User: The target is a DUF1844 domain-containing protein from an Actinomycetes bacterium, and the binder is a nanobody.

Target: MTNIEETPQDEPFADGDEVDALRRELADADPGVVISNHCYGLFELAAVYLSEMPPRLNAAQVAIDALAALVETMGDRLGEAQVPLNEALAQLRLAWVQLSAVPSPDPKSGAATEGTSEVAPD

Starting nanobody: QVQLQESGGGLVQPGGSLRLSCAASGSFLGIYDVGWYRQAPGKQREQVATITSGGSTNYADSVKGRFTISRDNAKNTVYLQMNSLKPEDTAVYYCNAVLTVGDIKLYESWGQGTQVTVSS

Computed backbone of the complex, before any changes:
């Protein structure tokens, strides 16, 4: 008798469905751990913007602001990631300030290609 | 956060070859500068080979011409191909990933290492 469709305990996909297992692993993950991984993504995004030539200071500030908001709001709910994420945020802010304070030794950076635009090295 | 796992170490005869792998999880390794370092017993850890996020490579004189560092961003992995191995290459090999902006180091991660032993 195959009355197993109401009780999924014995149906054929219980042990072999790796896709469902991966989805459940994510759903069962600690939200603090999941959010901390997203925070590291924002950290890396900010670093990418700061690494542009010339640095994209305004874009980096957007990513830094988003990271800061998450880190501040989550606080100790980030668990073990709280301290390293605050350190990462501090390093991003330091890098942003240092890049914004770099004098413009390149005469072409002073060229008014658009005249009113914010120069990259603020 | 970047988690690095080395593999491919082992015991090999002099003149042999090994390929070390440094696989990353939790982040895209392609934005990192990656290096292979080694430490033999009683010695300081030394740089072996590096590859920047832009693809530029650098090698220690002791391995130049025998070792090749390469990057496969689709597999999120950096390799060290080690040819013409010598007993002097015996060490624990460590993978290192560094995220920098200009001269500022924003983050650094190390793998746990893989043993390479070159002996007859």
């Amino acid at each position: 008798m195959t009355n197993i469709e109401e009780t999924p305990q014995d149906e054929p996909f219980a042990d072999g469905d790796e896709v469902d297992a991966l989805r459940r692993e994510l759903a069962d993950a600690d939200p603090g751990v999941v959010i901390s991984n997203h925070c590291y993504g924002l950290f890396e995004l900010a670093a990418v913007y700061l690494s542009e030539m010339p640095p994209r200071l305004n874009a980096a500030q957007v990513a830094i602001d988003a990271l800061a908001a998450l880190v501040e709001t989550m606080g100790d709910r980030l668990g073990e990631a709280q301290v390293p994420l605050n350190e990462a945020l501090a390093q991003l802010r330091l890098a942003w300030v240092q890049l914004s304070a770099v004098p413009s030794p390149d005469p072409k950076s002073g060229a008014a290609t658009e005249g009113t635009s914010e120069v990259a090295p603020d | 956060q970047v988690q690095l796992q080395e593999s491919g170490g082992g015991l090999v005869q002099p003149g042999g070859s090994l390929r070390l792998s440094c696989a990353a999880s939790g982040s895209f390794l392609g934005i990192y500068d990656v290096g292979w370092y080694r430490q033999a017993p009683g010695k300081q850890r030394e740089q072996v080979a590096t590859i920047t996020s832009g693809g530029s490579t650098n090698y220690a004189d002791s391995v130049k011409g025998r070792f090749t560092i390469s990057r496969d961003n689709a597999k999120n992995t950096v390799y060290l191909q080690m040819n013409s191995l010598k007993p002097e290459d015996t060490a624990v090999y460590y993978c290192n990933a560094v995220l920098t902006v200009g001269d500022i180091k924003l983050y650094e991660s190390w793998g746990q290492g893989t043993q390479v032993t070159v002996s007859s």

How does this design sit?

Advisor: It lies against the target's helices. Numbering sequentially along each chain, its CDR1 residues S27, I31 and Y32 gather around target E44, while framework Q1 touches target Y40. In CDR3, L99, V101, I104, L106 and Y107 cover a largely nonpolar patch including target F43, A47, L50, L92 and A95. All structures and mutation effects here are inferred from computation, not measured.

User: What does I to T at position 31 of the binder do?

Advisor: It is predicted to be severely damaging. I31 rests against target E44 and V48, whereas the threonine variant cannot be placed reliably. A smaller, more polar side chain probably covers V48 poorly.

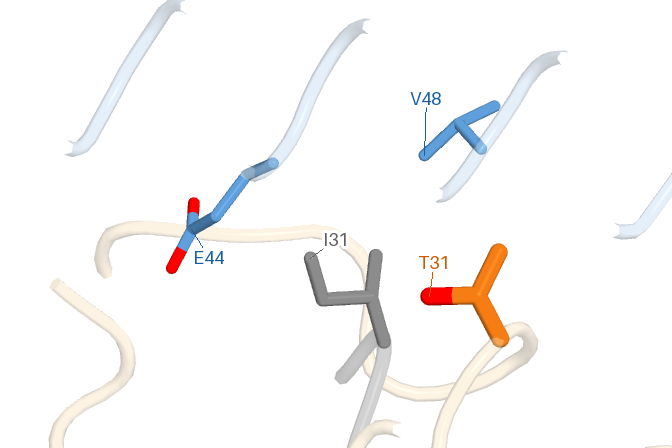
I to T at position 31 near target E44 and V48, with the old side chain gray, the new one orange and target residues blue. In every panel, a dashed line is a polar contact in that particular model; a bond that most other predictions lack is treated as absent in the text.

User: And S to D at position 27?

Advisor: This is predicted to be tolerated, without gain, so the starting design remains our reference. Serine's hydrogen bond to target E44 disappears, while binder Q1 gains a backbone hydrogen bond to target Y40, perhaps compensating.

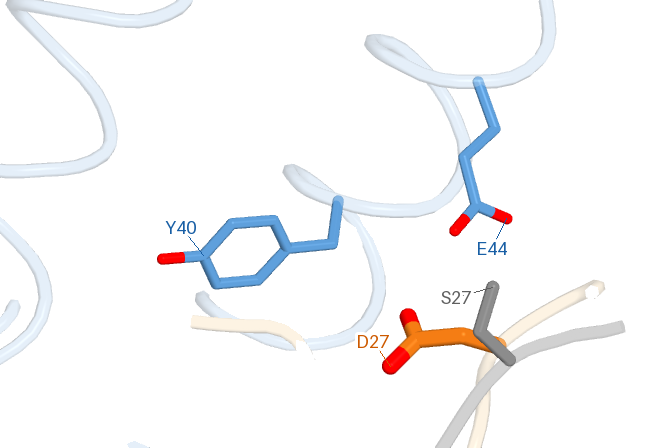
S to D at position 27, with target Y40 and E44.

User: What about I to E at position 31?

Advisor: The mutation is computed to be highly unfavorable, leaving no dependable binding arrangement. Replacing isoleucine's packing with a negative charge beside target E44 and V48 plausibly suits neither neighbor.

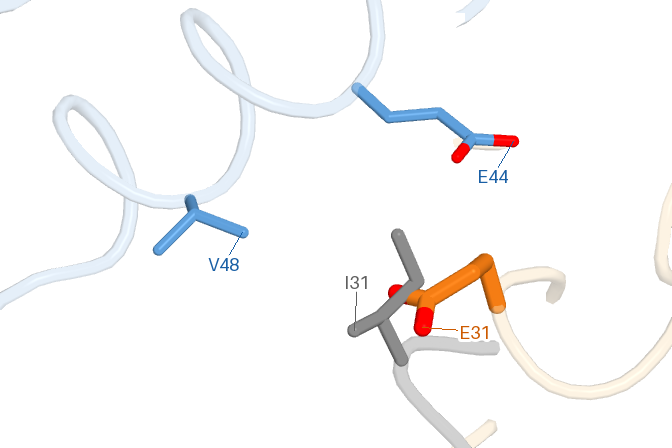
I to E at position 31, with target E44 and V48.

User: S to G at position 27?

Advisor: It is predicted to be strongly advantageous and becomes the reference. Glycine gives up the hydrogen bond to target E44 and hardly contacts it, so its contacts don't explain the gain. Its backbone freedom may let CDR1 settle better.

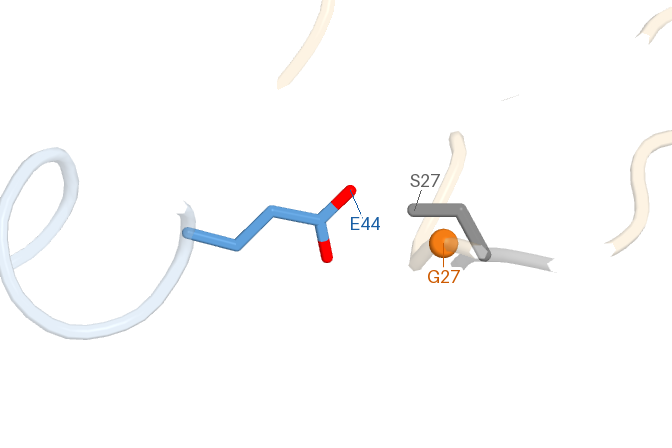
S to G at position 27, beside target E44.

User: How does V to M at position 101 fare?

Advisor: Methionine is predicted to be very damaging. Valine nestles among target A47, L50 and A95, but the variant has no trustworthy placement. The longer side chain may not fit there.

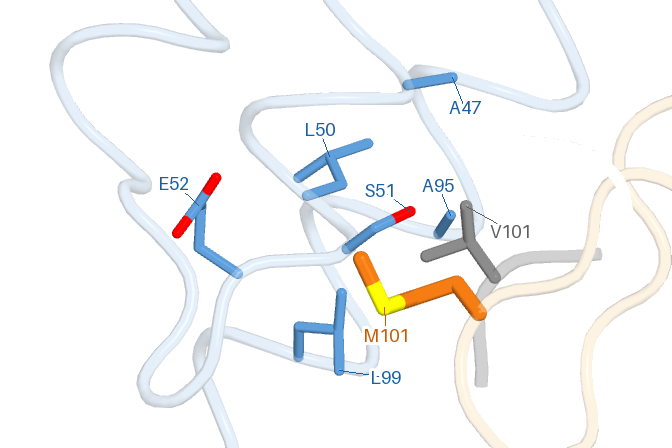
V to M at position 101, with target A47, L50 and A95.

User: I to V at position 104?

Advisor: That is predicted to be tolerated, about level with the reference, which stays. Isoleucine meets target L94, A95 and Q98; valine keeps L94 and A95 and trades Q98 for Q91. A smaller nonpolar side chain apparently suffices.

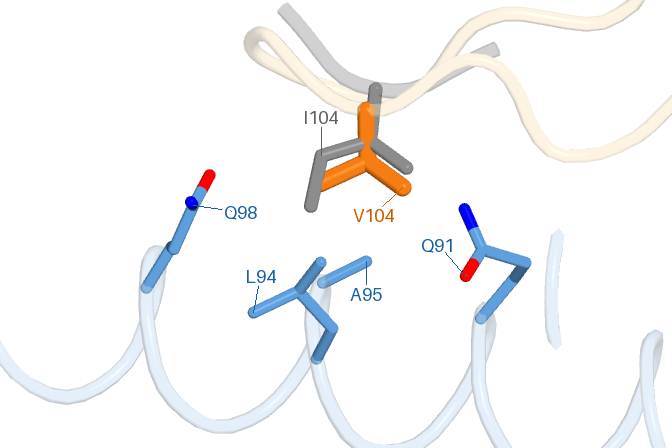
I to V at position 104, with target Q91, L94, A95 and Q98.

User: What about I to T at position 104 with L to V at position 106?

Advisor: The pair is computed to be strongly unfavorable. T104 hydrogen-bonds to target Q98 but gives up packing against L94 and A95. V106 keeps target F43 and Q91 but loses L92, and binder K105 loses its backbone hydrogen bond to Q91. Reduced nonpolar coverage is a likely cause, though neither mutation can be blamed alone.

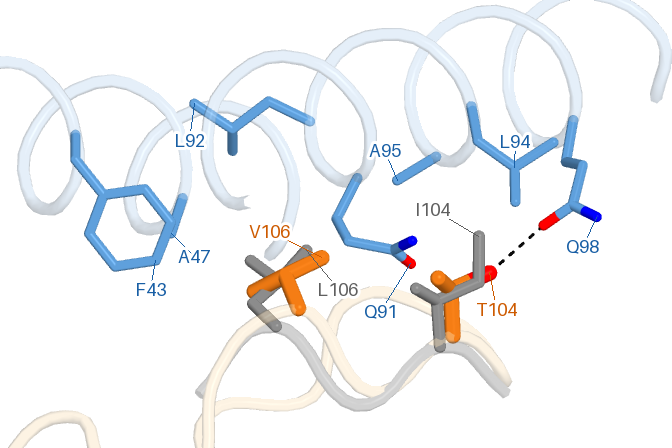
I to T at position 104 and L to V at position 106, with target F43, Q91, L92, L94, A95 and Q98.

User: And F to L at position 28 with L to R at position 99?

Advisor: Together they are predicted to be severely damaging. In the reference, F28's backbone hydrogen-bonds to target E44, and binder L99 lies against target F43 and A47. The variant finds no convincing position. Burying arginine's charge there could be costly, but the mutations' effects aren't separated.

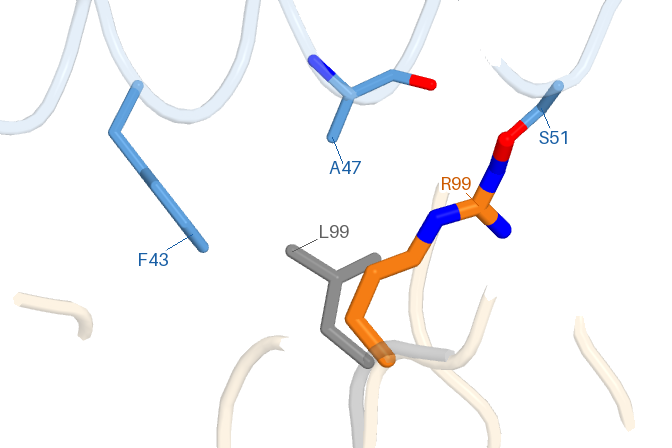
L to R at position 99, with target F43, A47 and S51.

User: F to W at position 28?

Advisor: This variant is computed to be unfavorable. The backbone hydrogen bond to target E44 survives, but binder Y32 loses its packing there, suggesting that the larger ring disturbs the loop.

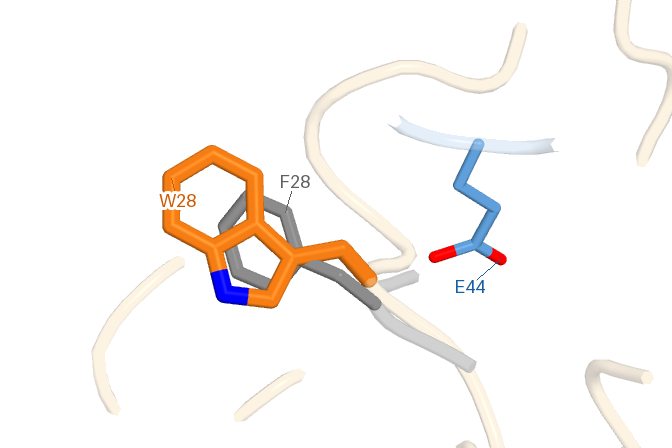
F to W at position 28, beside target E44.

User: What happens with L to V at position 99?

Advisor: It is predicted to be damaging. Valine retains target F43 but no longer reaches A47. Binder I31, Y32 and V101 also lose packing against target V48, E44 and A47, respectively. Although binder V101 gains target L99 and binder I104 gains target Q91, the shorter side chain seems to unsettle both loops.

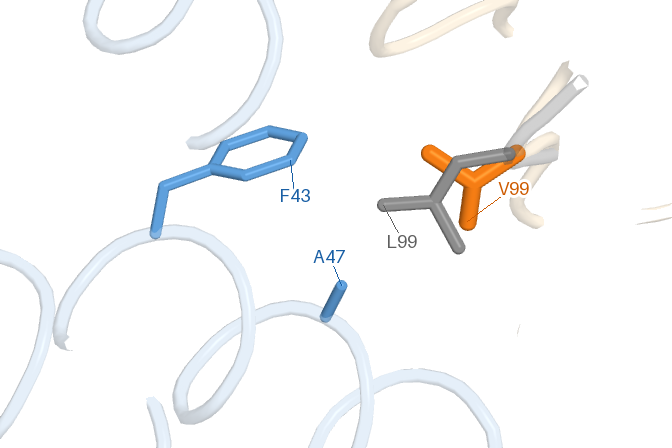
L to V at position 99, with target F43 and A47.

User: D to T at position 103 with Y to W at position 107?

Advisor: The combination is computed to be favorable and becomes the reference, retaining G27. Where D103 only grazes target Q98, T103 hydrogen-bonds to it through backbone and side chain. Y107 contacts target F43, while the broader W107 also covers Y40, P84 and A88. Binder I104 gains target Q91, and binder V101 loses target A47. Either mutation, or both, could supply the benefit.

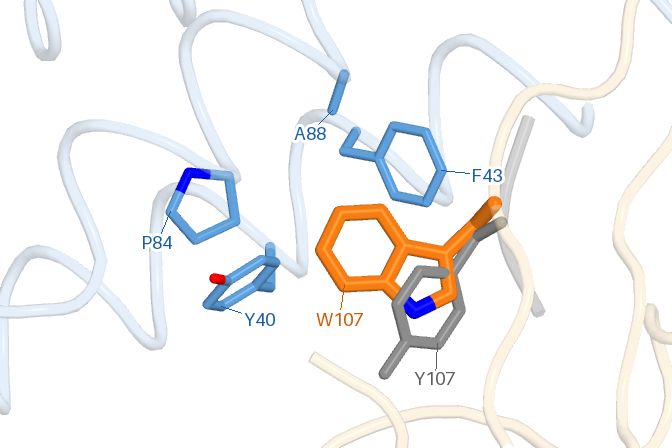
Y to W at position 107, with target Y40, F43, P84 and A88.

User: Y to L at position 32?

Advisor: Leucine is predicted to be highly damaging, leaving the nanobody's placement uncertain. Tyrosine both leans on target E44 and hydrogen-bonds to it. Leucine lacks the ring and the hydroxyl, and either loss may matter.

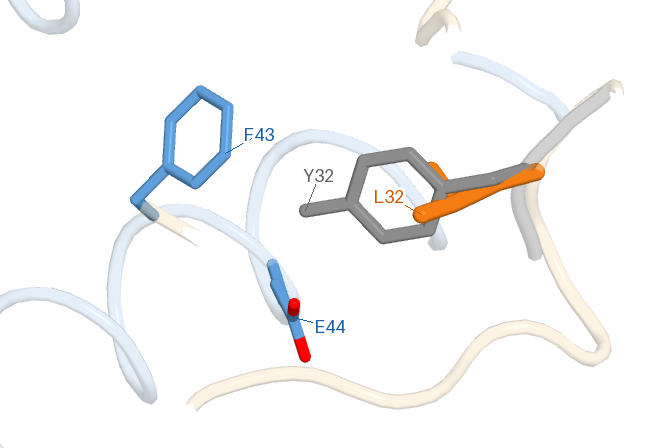
Y to L at position 32, overlaid on the reference's pose, with target F43 and E44.

User: How about G to R at position 27?

Advisor: It is computed to be unfavorable. Glycine only brushes target E44, while arginine adds packing against target Y40. That contact may not repay the loss of glycine's flexibility.

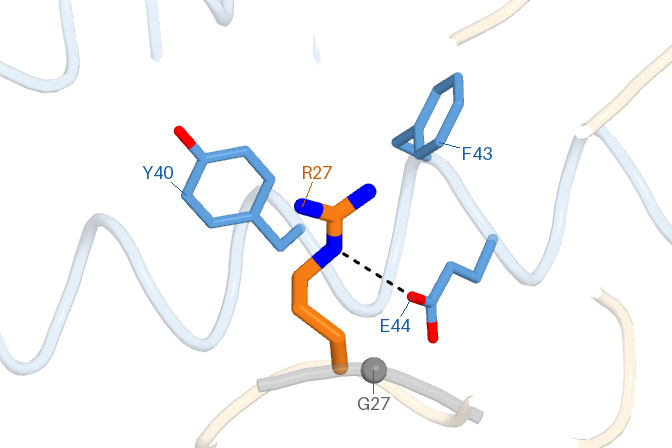
G to R at position 27, with target Y40, F43 and E44.

User: L to I at position 106?

Advisor: This mutation is predicted to be damaging. Isoleucine keeps target F43, Q91 and L92 but loses A47, which binder V101 picks up. Branching nearer the backbone, as valine also does, may fit this site less well.

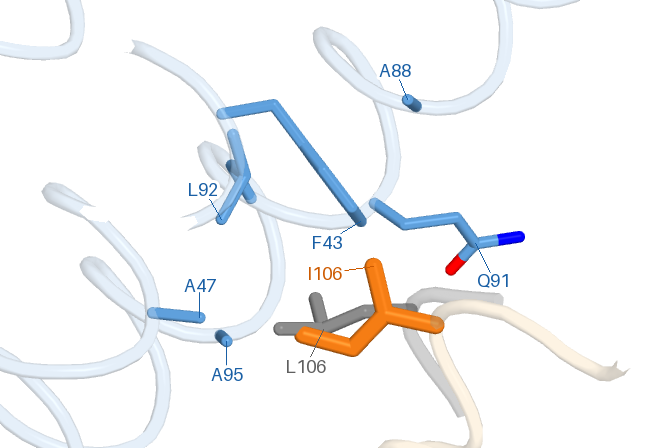
L to I at position 106, with target F43, A47, Q91 and L92.

User: And G to S at position 27?

Advisor: Restoring serine is computed to be unfavorable. Its hydrogen bond to target E44 returns, but binder F28's backbone bond to E44 disappears. Glycine may therefore help by letting the neighboring backbone engage that carboxylate.

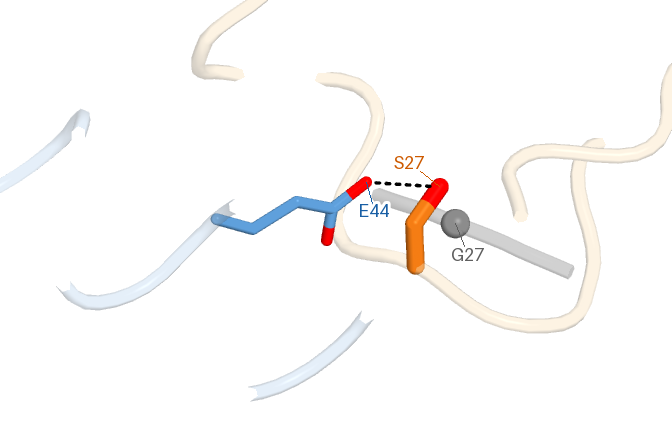
G to S at position 27, beside target E44.

User: F to M at position 28?

Advisor: It is predicted to be advantageous and becomes the reference. Both residues make the same backbone hydrogen bond to target E44, so the contacts don't explain the improvement. A slimmer, flexible side chain may suit the loop.

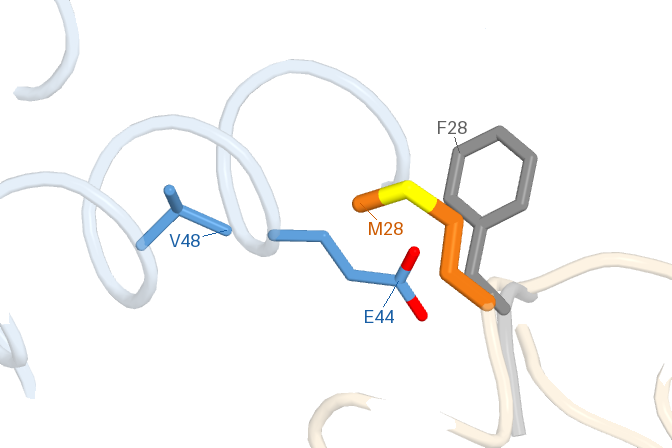
F to M at position 28, with target E44 and V48.

User: Which design is best overall?

Advisor: The one combining S to G at position 27, F to M at position 28, D to T at position 103 and Y to W at position 107. It is computed to be far more favorable than the start, with a confidently modelled interface.

Final nanobody: QVQLQESGGGLVQPGGSLRLSCAASGGMLGIYDVGWYRQAPGKQREQVATITSGGSTNYADSVKGRFTISRDNAKNTVYLQMNSLKPEDTAVYYCNAVLTVGTIKLWESWGQGTQVTVSS

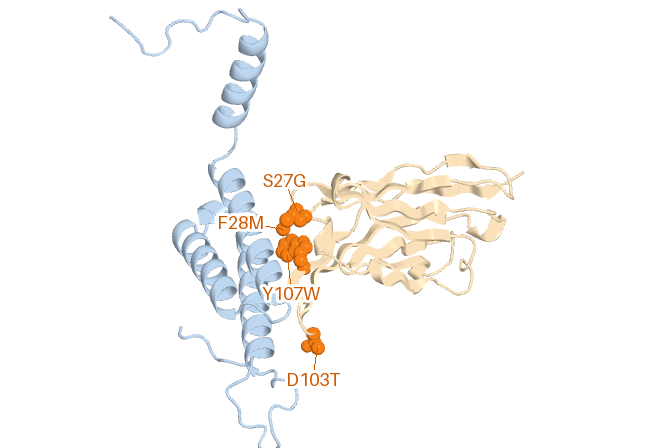
The final complex, with the target pale blue, the binder pale orange and side chains differing from the start as orange spheres.

User: What does this target want from a binder?

Advisor: The predictions favor hydrogen bonds to target E44 beside closely fitted nonpolar packing. In CDR1, that means flexible G27, M28 offering its backbone to E44, hydrophobic I31 against target V48, and Y32 supplying a ring and hydroxyl.

In CDR3, they favor leucines at 99 and 106 over target F43 and A47, compact valine at 101, and isoleucine or valine at 104, with K105's backbone bonding to target Q91. Polar T103 at target Q98 and broad, aromatic W107 are favored as a pair.

They argue against polar or charged residues at 31, leucine at 32, replacing G27, tryptophan at 28, methionine at 101, and shortening or rebranching the leucines at 99 and 106.